# Reading a Nanobody Interface: A Phage ABA Sandwich Domain Protein from *Paenibacillus*

The target is a phage ABA sandwich domain-containing protein from *Paenibacillus*, and the binder is a nanobody. Residues are numbered sequentially along each chain as shown, not by an antibody scheme.

Target sequence: MTLTREEIQGIKPGRELDALIAKEVFGWHYGPYHTELRKYSTHIVAAWEVFVKFDLPSVGMYVDEDDNEWFTCNIGTHRATGKTGPEAICKCALLAVLGL

Starting nanobody, the first incumbent: QVQLVESGGGLVQAGGSLRLSCAASGNDLNPLEAGWYRQTPGSQRELVATITRPTRGYAGNTNYVDSVKGRFTISGDNAKNTVYLQMSSLKPEDTAVYYCNLFAFRSGSSTLRPYWGQGTQVTVSS

Predicted structure:
């Protein structure tokens, strides 16, 4: 598998990202429509299950000049932002697990 | 330092109603999302309902698991630091331990943290 940082940043929250998280973080091979595939990229409690797999992770929030809220996740040297906490967590987790 | 205290659980006949309350102790939290989750023995904790704080430019959102839509209502009272779950038309399948959940930033911190209550039993008899 040869995902790039740019490809990861472009994945929208949803079942495809959820399936990728299940595979890359947990080693579980679910199709995107599997009923037991957790909603990691859209639901904060599910995203937190991903988050706690890593050592000393953090999630923060900031408001930009246009009053848009952004979330930033940090895991080691890896950093990702998103419009929601779950998005930032999932993208950051992929970067961390894939060494990108 | 932060404690979530649930109340309002108990035994009720099918078709009845209960109102769960979850009070957050302390005033140094800036809540982002609160929710109710439930768990039966041998199963994973499942989402029941969530509510997000309204922000500038966005109304708050509620979300419900399909099995409770139209029967349960989540609401909040910021003045009391309290979240409620109004449960109506209760079914035996709703029997579970109900947990309150809060994701919040601490005052002076930009770091998001989760908090959980100890749970309150709801038992619906047929």
């Amino acid at each position: 598998m040869t995902l790039t940082r740019e490809e990861i940043q472009g994945i929208k929250p949803g079942r495809e990202l959820d399936a990728l998280i299940a595979k890359e973080v947990f080693g579980w091979h679910y199709g995107p429509y599997h009923t037991e595939l957790r909603k990691y990229s859209t639901h904060i409690v599910a995203a937190w299950e991903v988050f706690v797999k890593f050592d000393l992770p953090s999630v923060g929030m900031y408001v930009d000049e246009d009053d848009n809220e952004w979330f930033t996740c940090n895991i080691g040297t890896h950093r990702a932002t998103g419009k929601t906490g779950p998005e930032a967590i999932c993208k950051c987790a992929l970067l961390a697990v894939l060494g990108l | 330092q932060v404690q979530l205290v649930e109340s309002g659980g108990g035994l009720v006949q099918a078709g009845g109603s209960l109102r769960l309350s979850c009070a957050a102790s302390g005033n140094d939290l800036n809540p982002l999302e609160a929710g109710w989750y439930r768990q039966t023995p041998g199963s994973q904790r499942e989402l029941v309902a969530t509510i997000t704080r309204p922000t500038r430019g966005y109304a708050g959102n509620t979300n419900y698991v399909d099995s409770v839509k139209g029967r349960f209502t989540i609401s909040g009272d910021n003045a009391k630091n309290t979240v409620y779950l109004q449960m109506s038309s209760l079914k035996p399948e709703d029997t579970a331990v109900y947990y309150c959940n809060l994701f919040a930033f601490r005052s002076g911190s930009s770091t998001l943290r989760p908090y959980w209550g100890q749970g309150t039993q709801v038992t619906v008899s047929s």

Every structure and every outcome below is computed by a structure prediction model, and none has been checked at the bench.

## CDR3 against Trp48, Gly60 and Met61

Against the target, the Pro114Phe variant is predicted to perform far worse than the incumbent. Pro114 sits late in the binder's CDR3 and rests against the target's Trp48. With Phe there, the model no longer settles on a trustworthy arrangement, so there are no new contacts to read. A plausible reason is size: Phe is much bulkier than Pro and may not fit beside Trp48. The starting design remains the incumbent.

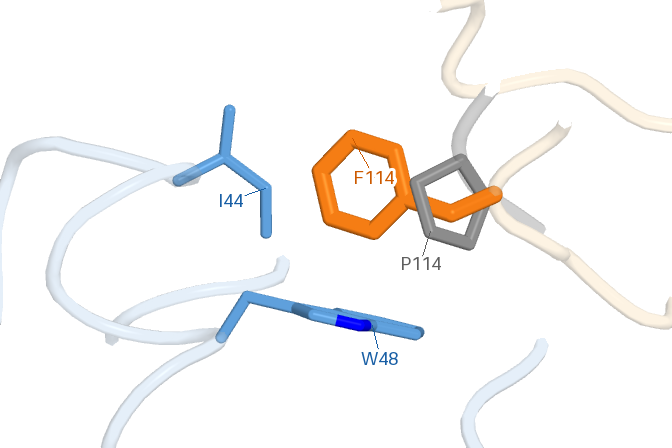
Close-up of Pro114Phe, with the old side chain in gray, the new one in orange, and the target's Ile44 and Trp48 in blue. Only one of the repeated predictions is pictured each time, with dashes for its possible hydrogen bonds; the discussion ignores those that don't recur across predictions.

If I had to sum up Phe105His plus Ser110Gly in a word, it'd be worse, and by a wide predicted margin. Both residues are in CDR3. In the incumbent, Phe105 lies against the target's Gly60 and Met61, while Ser110 only grazes Val59, Gly60 and Met61. The double swap leaves no dependable pose. His is smaller and more polar than Phe, which may suit this contact poorly, but this design alone cannot separate the two swaps. The incumbent stays.

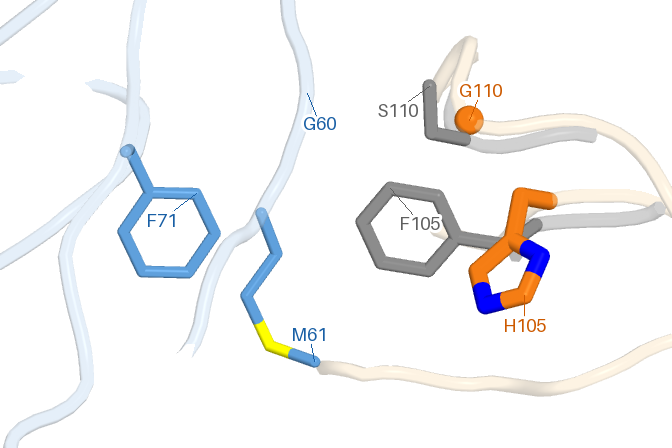
Close-up of Phe105His and Ser110Gly, with the target's Gly60, Met61 and Phe71.

Introducing Thr55Ser in CDR2 together with Ser110Gly in CDR3 is predicted to raise binding to the target. Thr55 rested against the target's Glu69; the slightly smaller Ser55 makes only a light touch. Gly110 keeps the same faint contacts that Ser110 had. The gains appear elsewhere: Phe105 now also reaches the target's Phe71, and Leu112 reaches Trp48. Perhaps the smaller side chains let the loops settle more closely, though the pair cannot be split here. Both swaps carry forward in the new incumbent.

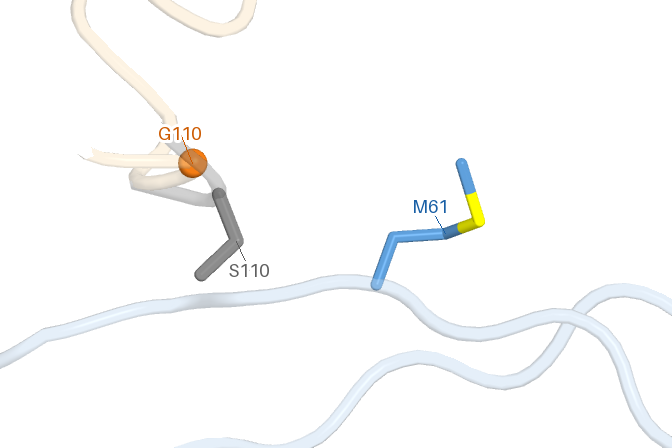
Close-up of Ser110Gly, with the target's Met61.

Phe105Gln against the target: unfavorable, strongly so in the prediction. Phe105 was in contact with the target's Gly60, Met61 and Phe71. The Gln105 side chain forms a hydrogen bond to the backbone of Met61 and touches that residue, but its contacts with Gly60 and Phe71 are gone. The binder's Leu32 picks up Met61, while Leu112 loses Trp48. One hydrogen bond probably doesn't repay the loss of a broad aromatic surface. The incumbent is unchanged.

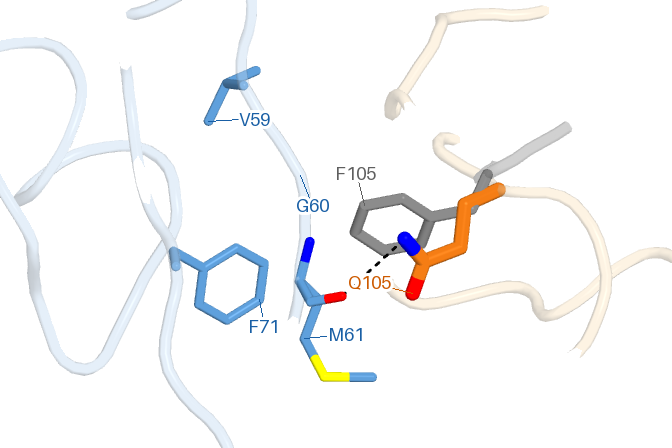
Close-up of Phe105Gln, with the target's Val59, Gly60, Met61 and Phe71.

Against the target, the variant with Gly110Lys and Thr111Ile is predicted to perform worse than the incumbent. These CDR3 neighbors sit at the edge of the contact. Lys110 still only brushes Val59, Gly60 and Met61, and Ile111, like Thr111, only brushes Ser58 and Val59. What changes is next door: Phe105 loses its contact with the target's Phe71. Adding bulk at both positions may disturb the loop, but the design doesn't say which swap matters more. The incumbent holds.

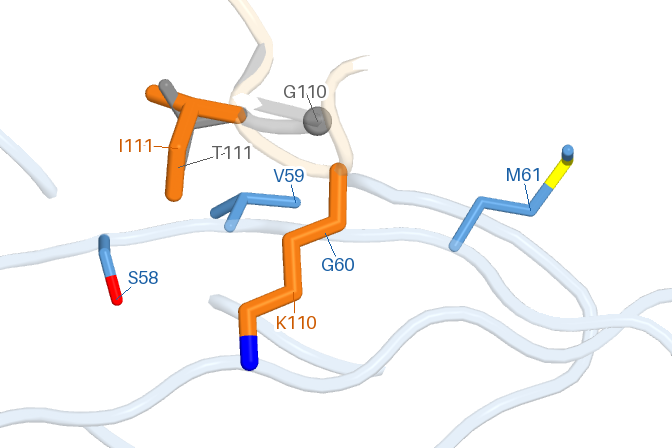
Close-up of Gly110Lys and Thr111Ile, with the target's Ser58, Val59, Gly60 and Met61.

If I had to sum up Arg113His in a word, it'd be better, as far as the model can tell. Arg113, just before Pro114 in CDR3, has no lasting contact with the target. His113 manages a slight one with Trp48. His is smaller than Arg and has an aromatic ring, which may sit more comfortably near Trp48, but so light a touch is thin evidence for the gain. Arg113His joins the earlier swaps in the new incumbent.

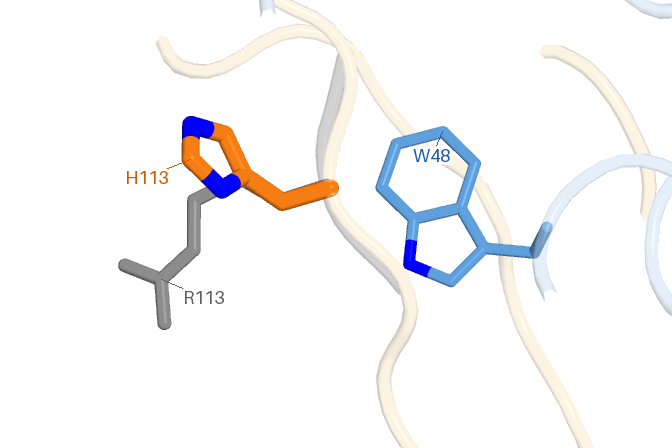
Close-up of Arg113His, with the target's Trp48.

## CDR2 near Asp67, CDR1 near Phe71

Introducing Arg56Phe is predicted to leave binding to the target about intact. In the incumbent, this CDR2 Arg forms a salt bridge with the target's Asp67. Phe56 carries no charge and finds no stable partner on the target. Losing a salt bridge at so little predicted cost suggests that this one contributes little overall, perhaps because water already serves both charges well. The incumbent, with Arg56, is kept.

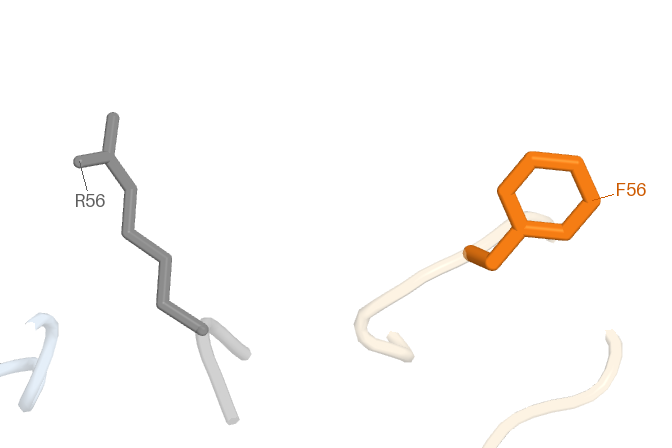
Close-up of Arg56Phe, with the old binder laid onto the new pose and no target residue close enough to be drawn.

Arg56Tyr with Thr111Tyr against the target: predicted to have no clear effect. The contacts do change. Tyr56 gives up the salt bridge but lies against the target's Val63, Asp67 and Glu69, and Tyr111 makes a firmer contact with Ser58 than Thr111 did. More contact brings no predicted advantage, possibly because the new aromatic surface merely makes up for the lost charge pairing. The incumbent stays as it was.

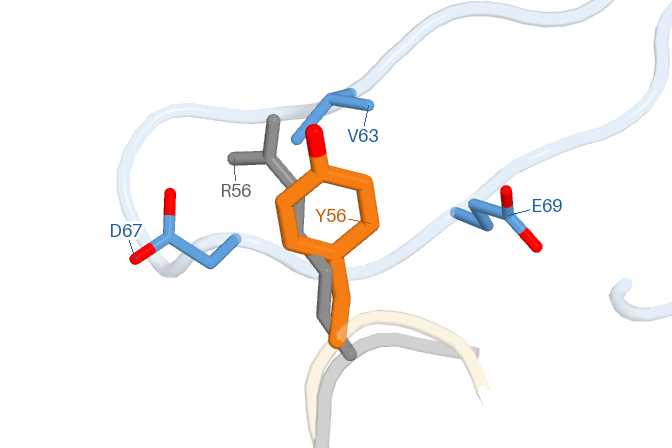
Close-up of Arg56Tyr, with the target's Val63, Asp67 and Glu69.

Against the target, the Leu32Ser variant is predicted to perform better than the incumbent. Leu32, in CDR1, lies against the target's Phe71; Ser32 only grazes it. On contacts alone this looks like a loss, so they don't explain the result. One possibility is that a greasy Leu is costly if it stays partly exposed to water, where a small polar Ser is at ease. Leu32Ser is carried forward, giving a new incumbent.

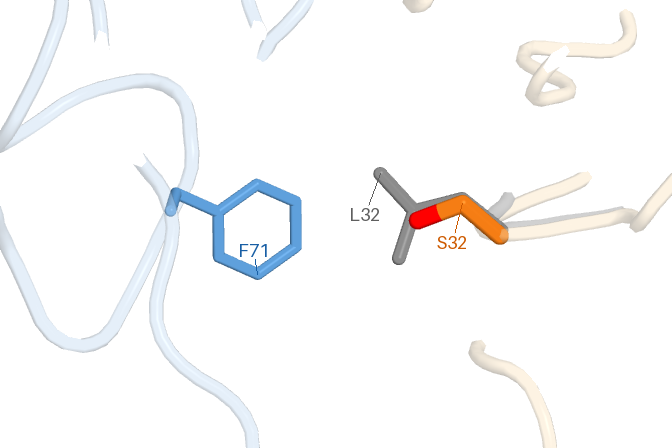
Close-up of Leu32Ser, with the target's Phe71.

## CDR3 again, from position 105 to 114

If I had to sum up Gly110Ile in a word, it'd be worse, with a large predicted drop. Ile110 has the same faint contacts with the target's Val59, Gly60 and Met61 that Gly110 had. The visible loss is at Leu112, which no longer meets Trp48. Gly has no side chain, whereas Ile is bulky and branched close to the backbone, so it may push the loop out of its preferred shape. The incumbent keeps Gly110.

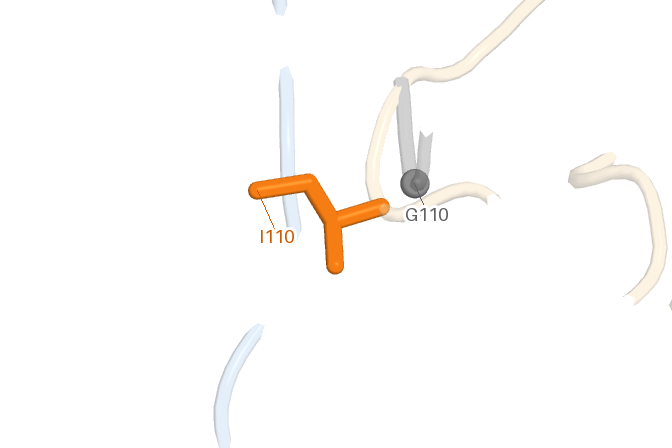
Close-up of Gly110Ile, with no target residue close enough to be drawn.

Introducing Pro114Phe, now on the improved incumbent, is predicted to lower binding to the target sharply. This is the first design's swap on a different background. Pro114 again starts out against Trp48, and again the model finds no reliable pose with Phe114. The four swaps gathered since then don't make room for it, which fits the idea that Phe is too large here. The incumbent remains.

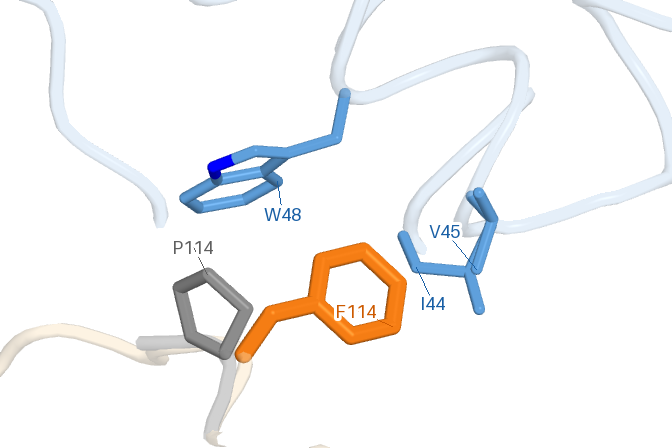
Close-up of Pro114Phe, with the variant laid onto the earlier design's pose, and the target's Ile44, Val45 and Trp48.

Leu112Val against the target: unfavorable, by a large predicted margin. Leu112 does two jobs in CDR3. Its side chain lies against the target's Trp48 and Val59, and its backbone hydrogen-bonds with the backbone of Val59. Val is also hydrophobic but shorter, and with it the predicted pose can't be trusted. The shorter side chain may fill the space beside Trp48 and Val59 less well. Leu112 stays in the incumbent.

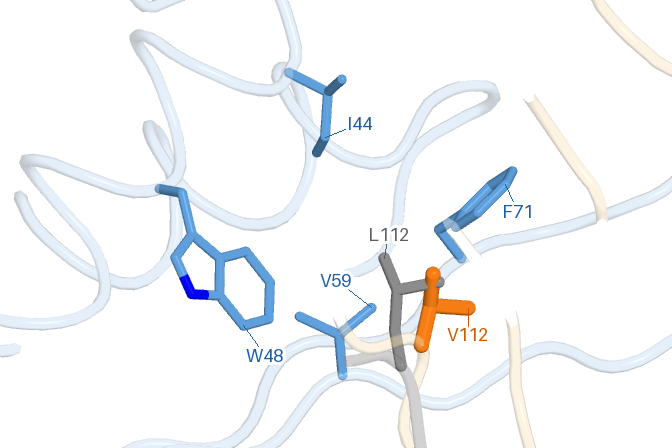
Close-up of Leu112Val, with the variant laid onto the earlier design's pose, and the target's Ile44, Trp48, Val59 and Phe71.

Against the target, the Phe105Leu variant is predicted to perform far worse than the incumbent. Phe105 spans the target's Gly60, Met61 and Phe71; Leu105 holds on to Met61 alone. Leu is hydrophobic too, so greasiness by itself doesn't seem to be enough. The flat, wide ring of Phe probably covers this patch in a way that Leu cannot. The incumbent keeps Phe105.

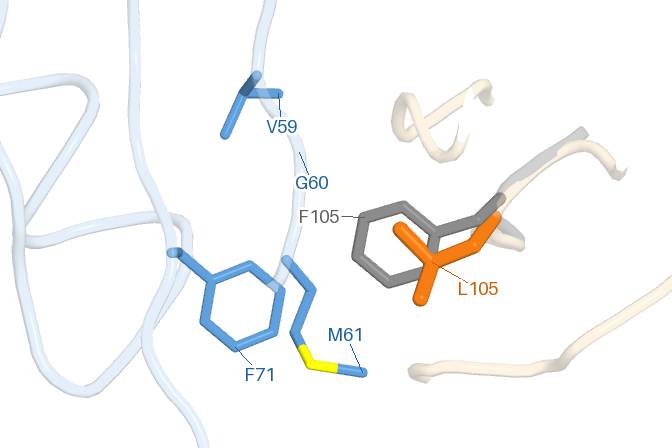
Close-up of Phe105Leu, with the target's Val59, Gly60, Met61 and Phe71.

## Positions 32 and 56 revisited

If I had to sum up Ser32Ala plus Arg56Lys in a word, it'd be neutral, according to the prediction. In CDR1, Ala32 makes a fuller contact with the target's Phe71 than Ser32 does. In CDR2, Lys56 still touches Asp67, but the salt bridge is no longer seen. Both replacements are small or conservative, which may be why so little changes. The incumbent is retained.

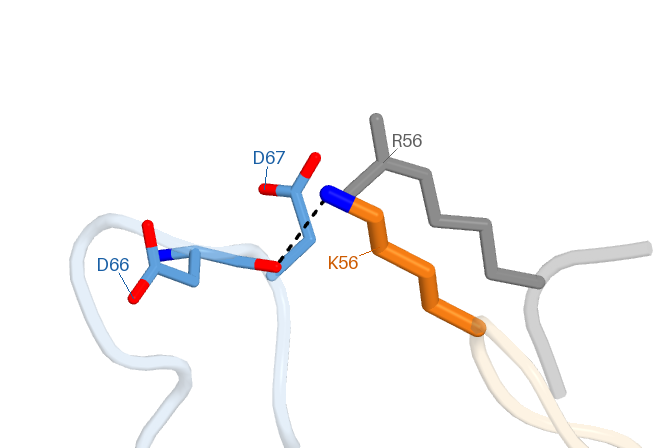
Close-up of Arg56Lys, with the old binder laid onto the new pose, and the target's Asp66 and Asp67.

Introducing Arg56Lys alone is also predicted to leave binding to the target roughly intact. Here Lys56 has no lasting contact with the target, while the binder's framework residue Leu47 gains one with His43. Lys keeps the positive charge of Arg, yet the bridge to Asp67 disappears without a clear penalty, so this contact again looks dispensable. The incumbent does not change.

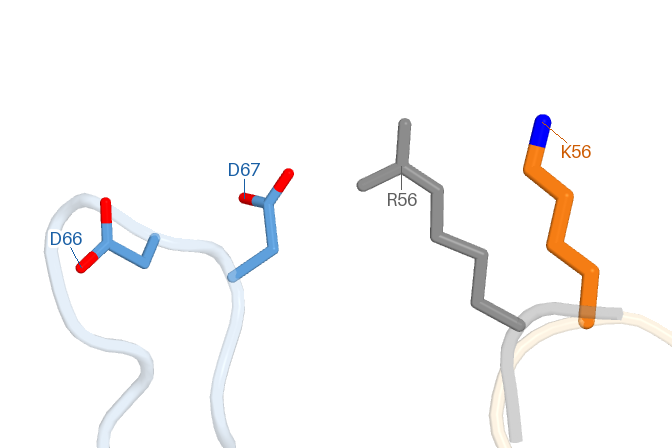
Close-up of Arg56Lys, with the target's Asp66 and Asp67.

Arg56Tyr on its own against the target: no real effect predicted. This time Tyr56 finds no stable partner, unlike in the earlier design that paired it with Thr111Tyr. That the outcome is level either way suggests a position at the rim, where the side chain has little influence. Arg56 stays in the incumbent.

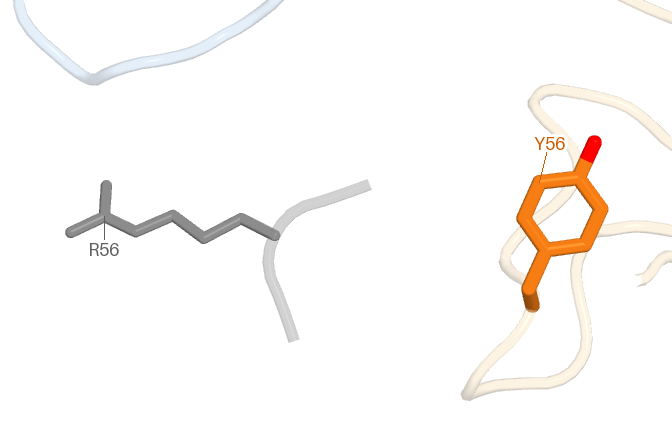
Close-up of Arg56Tyr, with the old binder laid onto the new pose and no target residue close enough to be drawn.

## The Val45 side

Against the target, the Asn101Phe variant is predicted to perform worse than the incumbent. Asn101, early in CDR3, only grazes the target's Val45. Phe101 makes a solid contact there, and Leu47 gains His43, but the framework residue Tyr37 loses its own contact with Val45. The large new ring may simply be crowding out Tyr37, trading one aromatic contact for another. The incumbent stands.

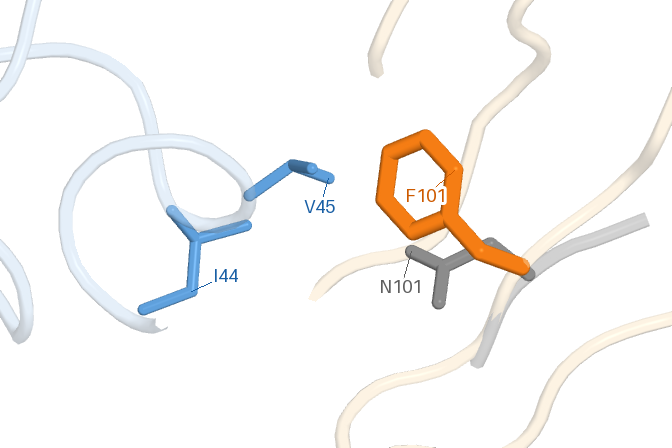
Close-up of Asn101Phe, with the target's Ile44 and Val45.

The overall best design therefore carries Leu32Ser, Thr55Ser, Ser110Gly and Arg113His, and is predicted to perform far better than the starting nanobody.

Final nanobody: QVQLVESGGGLVQAGGSLRLSCAASGNDLNPSEAGWYRQTPGSQRELVATITRPSRGYAGNTNYVDSVKGRFTISGDNAKNTVYLQMSSLKPEDTAVYYCNLFAFRSGSGTLHPYWGQGTQVTVSS

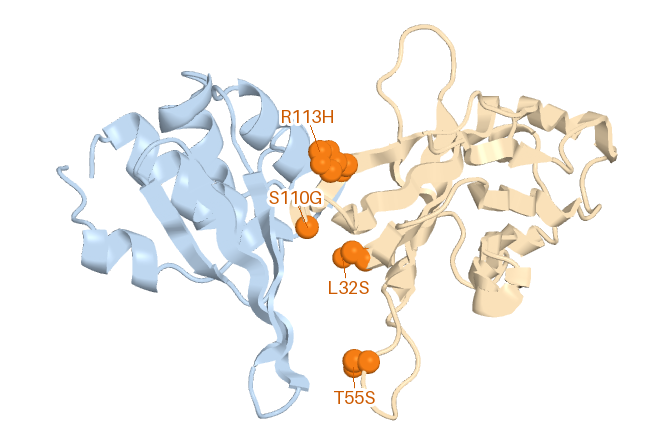
The whole final complex, with the target in pale blue, the binder in pale orange, and the side chains that differ from the start as orange spheres.

## What this target wants from a binder

The predictions favor a hydrophobic CDR3 core. Position 105 wants Phe, to cover the target's Gly60, Met61 and Phe71: Gln and Leu each do far worse alone, and His does so alongside Ser110Gly. Position 112 wants Leu against Trp48 and Val59, since even Val is predicted to be costly. Position 114 favors the compact Pro beside Trp48 and rejects Phe on both backgrounds tried. Phe103, which meets Ile44, Val45 and Trp48, and the framework pair Tyr37 and Trp116 at Val45 complete this surface, but they were never varied.

Around that core, restraint pays. Gly suits position 110: Ile is far worse there, and Lys is worse in company with Thr111Ile. The gain from Ser110Gly, however, came together with Thr55Ser, so neither can claim it. His is favored over Arg at position 113, and a small residue at position 32, where Ser beats Leu and Ala looks level with Ser when paired with Arg56Lys. At position 101, Asn is preferred to a bulky Phe.

The acidic patch is more forgiving. Arg56 can pair with Asp67, yet Phe, Tyr and Lys all come out about even, so the predictions give little reason to spend effort there. Arg53 forms a salt bridge with Glu69 in the final design, but its worth is untested. Above all, the predictions advise against adding bulk just to gain contacts: Asn101Phe gains one and still loses ground, while Leu32Ser gives one up and improves.